# Side-chain substitutions in a minibinder against a Dokdonia DinB family protein

The target is a DinB family protein from Dokdonia, or possibly one domain of it. Its binding site is mostly helical and mixes acidic, polar and hydrophobic side chains. A 68-residue minibinder meets it with two helices.

Target sequence: MYINMMVDYYSQQLEAINYEALWIGNNVMEKIGGLSEKTAFIQPIPEIHSVAELIAHMTSLQIEVANKIRERHSIQQKYQPNYWRSNEELKTIGWKQLKEEYETSIVHLSLYIWDKPDSFLKETYTEDNHKTDYPFGYALEGVIHHILYHLGQIGITIKLLIAKELHV

Starting binder: SRLQFSIMRVEKALAFILERIAIKKRRAAESGGEERDRLIAQALNLEEIAEHSIRVLAVMYREYAESQ

Predicted starting complex, target first:
């Protein structure tokens, strides 16, 4: 129990961010669960990403981190950079599948840390194109921060879409 | 329980991954050259993820059974 207290904390945070009441408010699945396919792909203004673009972006980072943990080494060729995919590409995938990919990416990440001791958090991984090694604890904290950062953007995006609908 | 919810979530994710594997294998059978090779490589990667999920799920099932 105590040899993995921090790993268990990160595992709980990954589950909570999608499925539990957060001190800060609604979790990700609550925020996006009622969004229609049509609305998910709307950019509220041209310079702001759609909710679907945000979710796909988050998914890409979560997959990359899980792969770093699995491989102990960053291998980018299978999951190309966690960058922005176009709305047009995402529409061909569909909103339902994009939500499932997001959910699966979190479960997948949690599986790779589930049985790790806390000493794992101090271990580092090798980046093919980087000179700096980062401990896995930094990467896991980073995923949680990244999700919360974009959850705020999702919330604002949804509010902007509602406001535009009320003024049309 | 937390363990029961975790099991359910892993089972759901595993089912999704298995569906993606089947789709990629079917598309590979309908393709050739580099596209076929890419689809096979993607399916193999997903199979590694599924195998890991099955191993962890087996541990979860054992822990759940012991808690009854």
């Amino acid at each position: 129990m105590y040899i993995n207290m921090m790993v268990d904390y990160y595992s709980q945070q990954l589950e909570a961010i999608n499925y539990e009441a957060l001190w800060i408010g609604n979790n990700v699945m609550e925020k996006i669960g009622g969004l229609s396919e049509k609305t998910a792909f709307i950019q509220p203004i041209p310079e702001i990403h759609s909710v679907a673009e945000l979710i796909a972006h988050m998914t890409s980072l979560q997959i990359e981190v899980a792969n770093k943990i699995r491989e102990r080494h960053s291998i980018q060729q299978k999951y190309q950079p966690n960058y922005w995919r176009s709305n047009e590409e995402l529409k061909t995938i569909g909103w339902k599948q994009l939500k499932e990919e997001y959910e699966t990416s979190i479960v997948h990440l949690s599986l790779y840390i589930w049985d790790k001791p806390d000493s794992f958090l101090k271990e580092t991984y090798t980046e093919d194109n980087h000179k700096t090694d980062y401990p896995f604890g930094y990467a896991l904290e980073g995923v949680i921060h990244h999700i919360l950062y974009h959850l705020g953007q999702i919330g604002i995006t949804i509010k902007l879409l509602i406001a535009k609908e009320l003024h049309v | 329980s937390r363990l029961q919810f975790s099991i359910m979530r892993v089972e759901k994710a595993l089912a999704f991954i298995l569906e993606r594997i089947a789709i990629k294998k079917r598309r590979a059978a309908e393709s050739g050259g580099e596209e076929r090779d890419r689809l096979i490589a993607q399916a193999l990667n997903l199979e590694e993820i599924a195998e890991h999920s099955i191993r962890v799920l087996a541990v979860m099932y054992r822990e759940y059974a012991e808690s009854q």

Every structure here, and every gain or loss in binding, is a computational estimate rather than a measurement. Each variant makes one substitution in the template, meaning the best binder so far.

## p.His52Ser

Q: Binder His52, in helix 2, hydrogen-bonds to the target's Leu111 backbone and rests against Leu111 and Tyr112. What is the verdict on p.His52Ser?

A: Predicted to be detrimental. The variant cannot be placed reliably, so its contacts are unknown. Serine is probably too short to replace the ring's packing and hydrogen bond.

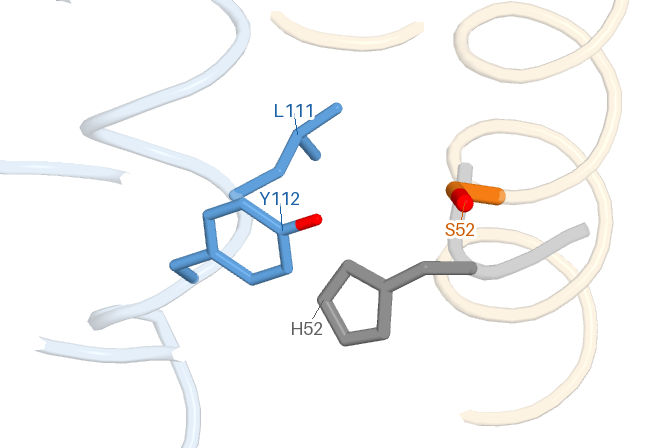
p.His52Ser beside target Leu111 and Tyr112, with the old side chain gray, the new one orange and target residues blue. Throughout, dashed lines are the polar contacts of just the one model drawn; a bond that most other predictions lack is treated as absent in the text.

## p.Arg9Val

Q: Binder Arg9, in helix 1, forms a salt bridge with target Glu15 and touches Tyr19. Which direction does binding move with p.Arg9Val?

A: Sharply downward in the prediction, and no dependable bound structure emerges. Short, β-branched valine may fail to reach these residues and may suit the helix poorly.

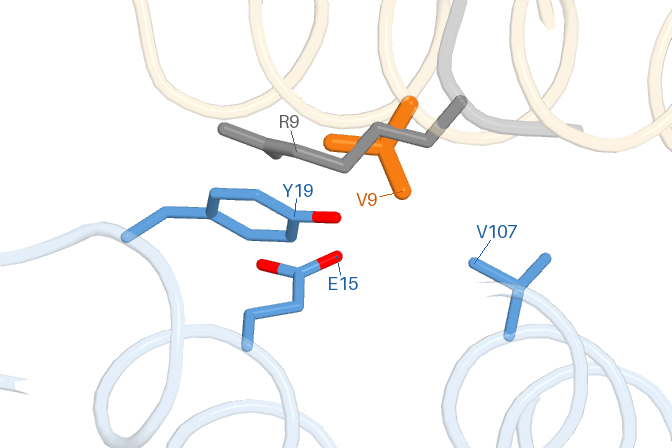
p.Arg9Val with target Glu15, Tyr19 and Val107.

## p.Phe16Lys

Q: Binder Phe16, in helix 1, lies across target Gln97, Glu100, Glu101 and Thr104. Does p.Phe16Lys strengthen the binder's hold?

A: No, predicted binding gets weaker. The binder's placement is uncertain, but a positive charge near the glutamates apparently cannot replace the broad ring.

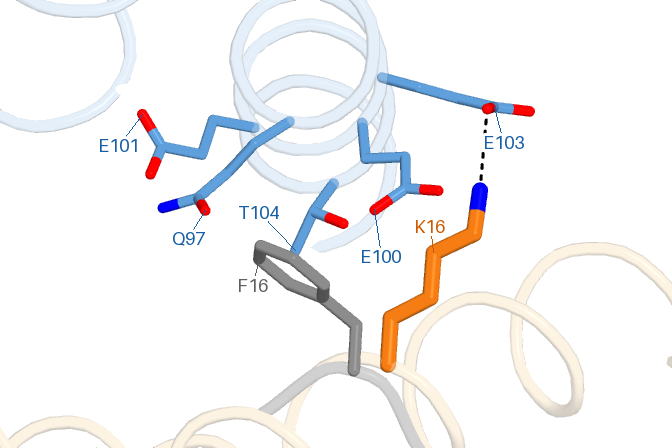
p.Phe16Lys with target Gln97, Glu100, Glu101, Glu103 and Thr104.

## p.Arg9Leu

Q: Binder Arg9 still pairs with target Glu15 and leans on Tyr19. Is p.Arg9Leu likely to harm binding?

A: No, it is predicted to be beneficial, and it joins the template. Leu9 packs against both residues, and binder Phe5 gains contact with Tyr19. Leucine reaches farther than valine and favors helices, which may let its packing outweigh the lost salt bridge.

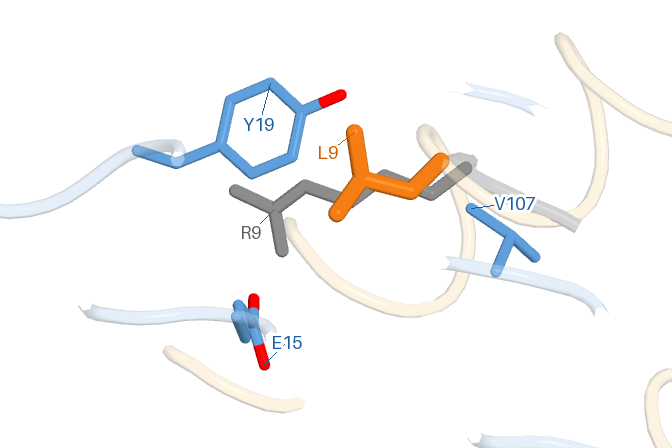
p.Arg9Leu with target Glu15, Tyr19 and Val107.

## p.Glu63Arg

Q: Binder Glu63, in helix 2, only grazes target Trp114. Does p.Glu63Arg hurt binding?

A: No, it helps in the model and is carried forward. Arg63 lies against Trp114 and forms a salt bridge with target Asp115. A long, positive side chain seems to suit this aromatic and acidic loop.

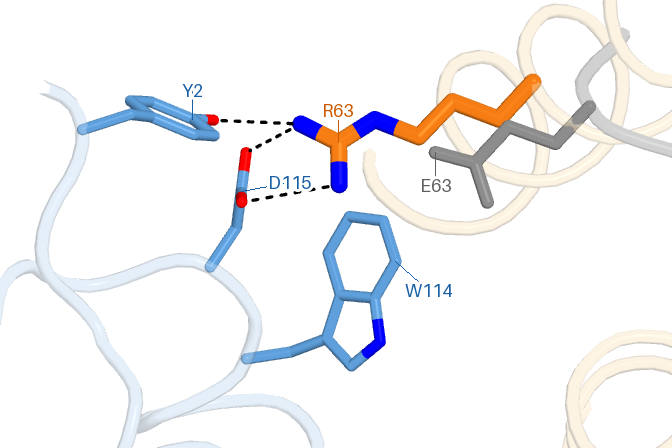
p.Glu63Arg with target Tyr2, Trp114 and Asp115.

## p.Phe16Asp

Q: Binder Phe16 covers target Gln97, Glu100, Glu101 and Thr104. Where does p.Phe16Asp land relative to the template?

A: Far below it in predicted binding. Asp16 hydrogen-bonds to Thr104 but sits close to Glu100, while binder Ala13 loses its Thr104 contact. Charge repulsion probably compounds the loss of the ring.

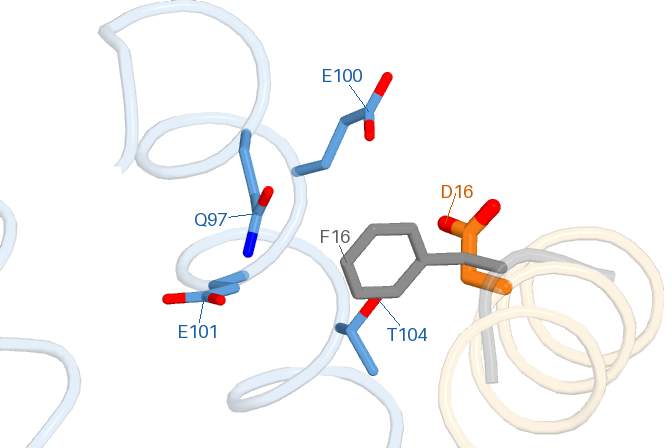
p.Phe16Asp with target Gln97, Glu100, Glu101 and Thr104.

## p.Arg20Ala

Q: Binder Arg20, in helix 1, makes only marginal contact with target Gln97 in this template. What is the verdict on p.Arg20Ala?

A: Strongly detrimental, as computed. Ala20 has no lasting contact with the target. So small a change in contacts does not explain the drop, though longer-range attraction to the acidic surface might contribute.

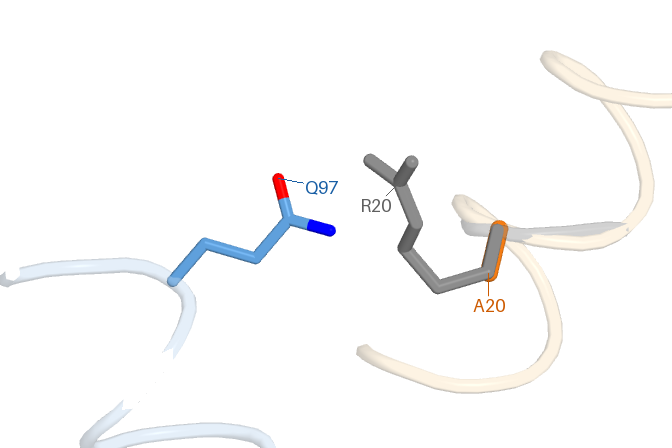
p.Arg20Ala with target Gln97.

## p.Met60Ser

Q: Binder Met60, in helix 2, rests on target Trp114. Which way does binding move with p.Met60Ser?

A: Steeply downward, by prediction. Ser60 makes no stable contact, and a new salt bridge between binder Arg2 and target Glu20 does not compensate. The tryptophan likely needs nonpolar cover that small, polar serine cannot supply.

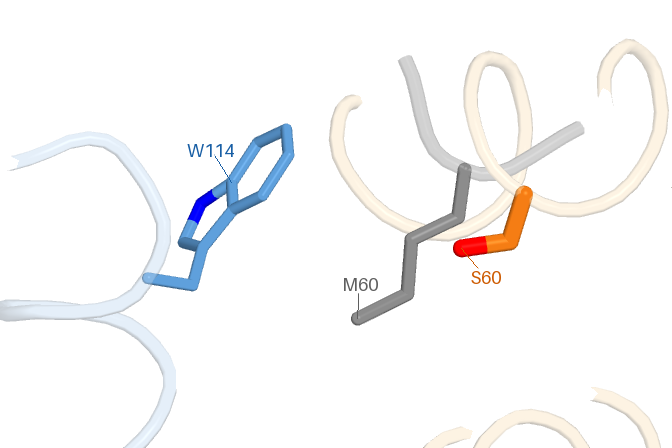
p.Met60Ser with target Trp114.

## p.Ala13Trp

Q: Binder Ala13, in helix 1, sits against target Thr104 and Val107. Does p.Ala13Trp strengthen binding?

A: No, modelled binding gets much weaker. Trp13 keeps those contacts and adds target His108 and Leu111. Binder Leu9 also reaches Val107, but binder Phe16 loses target Gln97. The bulky ring may disturb a close fit between helices despite touching more residues.

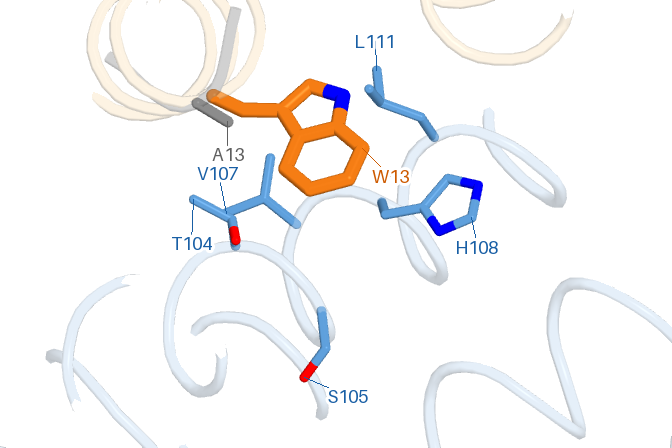
p.Ala13Trp with target Thr104, Ser105, Val107, His108 and Leu111.

## p.Phe16Pro

Q: The ring of binder Phe16 spans target Gln97, Glu100, Glu101 and Thr104. Is p.Phe16Pro likely to be harmful?

A: Yes, a large loss is predicted. Pro16 touches only Glu100, and binder Ala13 loses Thr104. Besides covering less surface, proline probably distorts helix 1 because it cannot donate a backbone hydrogen bond.

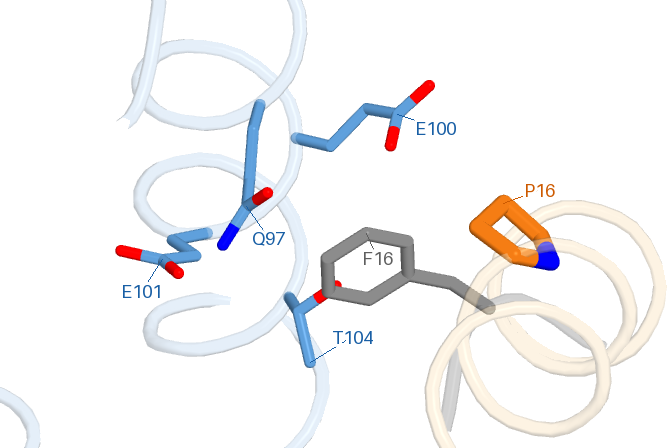
p.Phe16Pro with target Gln97, Glu100, Glu101 and Thr104.

## p.Arg2Glu

Q: Binder Arg2, at the start of helix 1, forms salt bridges with target Asp8 and Glu15 and touches Gln12. Does p.Arg2Glu hurt binding?

A: Yes, it hurts predicted binding badly. No trustworthy arrangement of the complex results, but reversing the charge presumably turns attraction into repulsion.

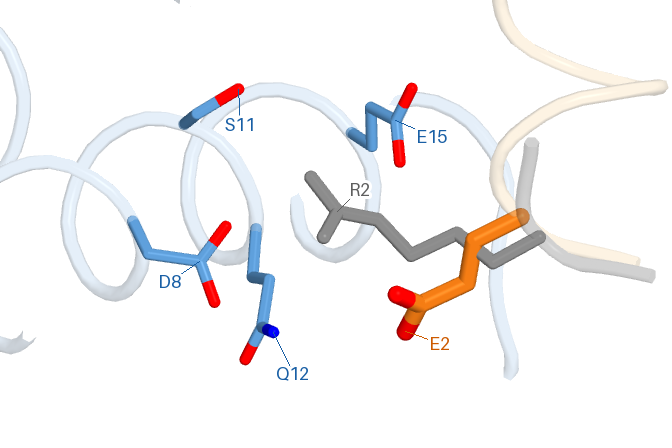
p.Arg2Glu with target Asp8, Ser11, Gln12 and Glu15.

## p.Lys12Tyr

Q: Binder Lys12, in helix 1, makes a salt bridge with target Glu103. Where does p.Lys12Tyr land relative to the template?

A: Below it, as modelled. Tyr12 hydrogen-bonds to Glu103 and lies against it, yet these neutral contacts seem to be worth less than the charge pair.

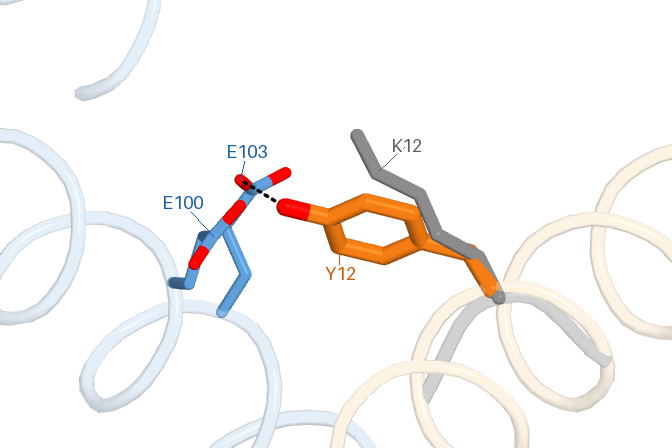
p.Lys12Tyr with target Glu100 and Glu103.

## p.Arg2Asp

Q: Binder Arg2 pairs with target Asp8 and Glu15 while resting on Gln12. What is the verdict on p.Arg2Asp?

A: Predicted to be highly detrimental. Asp2 holds no consistent contact, although binder Phe5 now touches Glu15. As with glutamate, a negative charge probably mismatches this acidic patch.

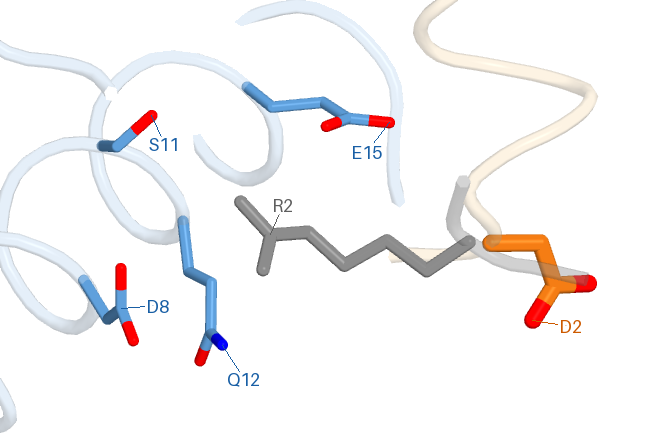
p.Arg2Asp with target Asp8, Ser11, Gln12 and Glu15.

## p.Phe16Trp

Q: Binder Phe16 contacts target Gln97, Glu100, Glu101 and Thr104. Which direction does binding move with p.Phe16Trp?

A: Downward, in the calculation. Trp16 keeps all but Gln97, and binder Ala13 again loses Thr104. Aromatic character alone seems insufficient, so phenylalanine's size and shape probably matter.

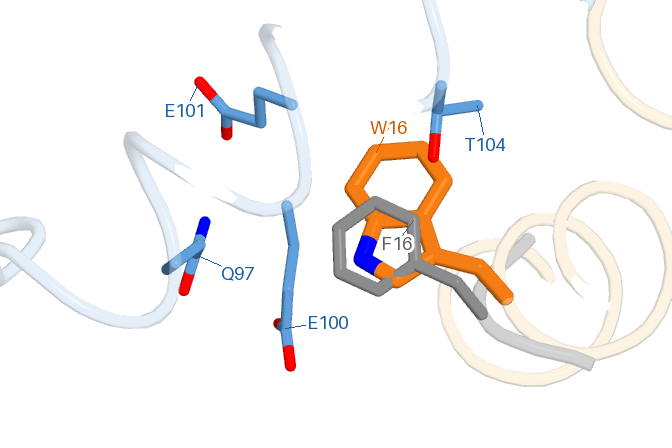
p.Phe16Trp with target Gln97, Glu100, Glu101 and Thr104.

## p.Arg2Tyr

Q: Binder Arg2 bridges to target Asp8 and Glu15 and meets Gln12. Does p.Arg2Tyr strengthen the binder's hold?

A: No, binding is expected to be far weaker. Tyr2 merely brushes target Glu15 and Glu20. Since a neutral replacement also fares badly, the positive charge itself appears important.

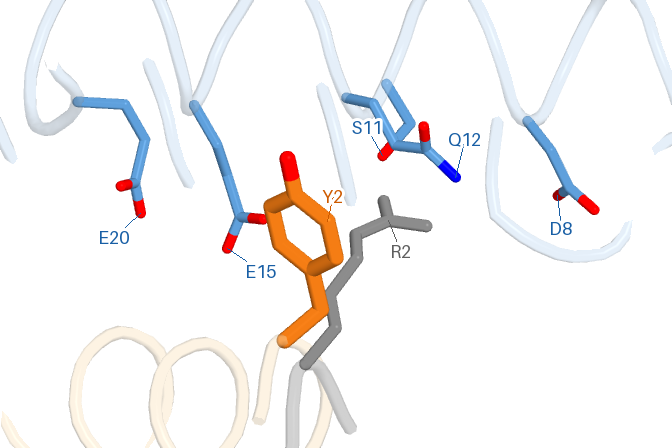
p.Arg2Tyr with target Asp8, Ser11, Gln12, Glu15 and Glu20.

## p.Ile17Thr

Q: Binder Ile17, in helix 1, packs against target Thr104. Is p.Ile17Thr likely to harm binding?

A: No, a large benefit is predicted, and the variant becomes the template. Thr17 touches target His108 and hydrogen-bonds to it, while binder Ile49 gains contacts with target Arg70 and Tyr112. The smaller, polar side chain may both satisfy the histidine and let helix 2 settle closer.

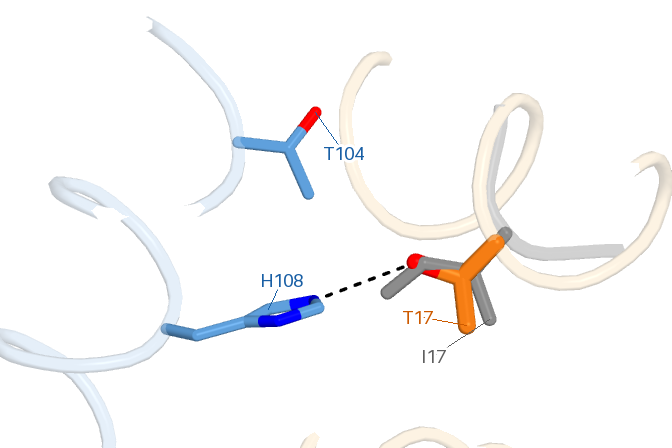
p.Ile17Thr with target Thr104 and His108.

## The design with p.Arg9Leu, p.Ile17Thr and p.Glu63Arg

The best design of the series carries these three substitutions. Its predicted binding is far better than the starting binder's, and its interface is modelled with confidence.

Final binder: SRLQFSIMLVEKALAFTLERIAIKKRRAAESGGEERDRLIAQALNLEEIAEHSIRVLAVMYRRYAESQ

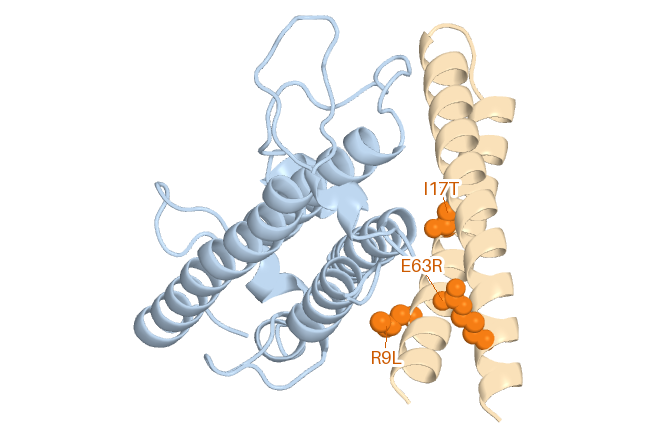
The whole complex, with the target pale blue, the binder pale orange and side chains that differ from the start as orange spheres.

## What this target wants from a binder

On binder helix 1, the predictions favor positive charges facing target acids: Arg2 opposite Asp8, and Lys12 opposite Glu103. They also favor keeping Arg20, for less clear reasons. Elsewhere on this helix, fit seems decisive, with Leu9 against target Glu15 and Tyr19, small Ala13 against Thr104 and Val107, Phe16 across the surface around Glu100, and polar Thr17 beside His108.

On helix 2, they favor His52 for its hydrogen bond to target Leu111, nonpolar Met60 on Trp114, and positive Arg63 reaching both Trp114 and Asp115.

The predictions argue against acids or tyrosine at binder position 2, valine at 9, tyrosine at 12, bulk at 13, replacing the phenylalanine at 16, and trimming positions 20, 52 or 60 to small side chains.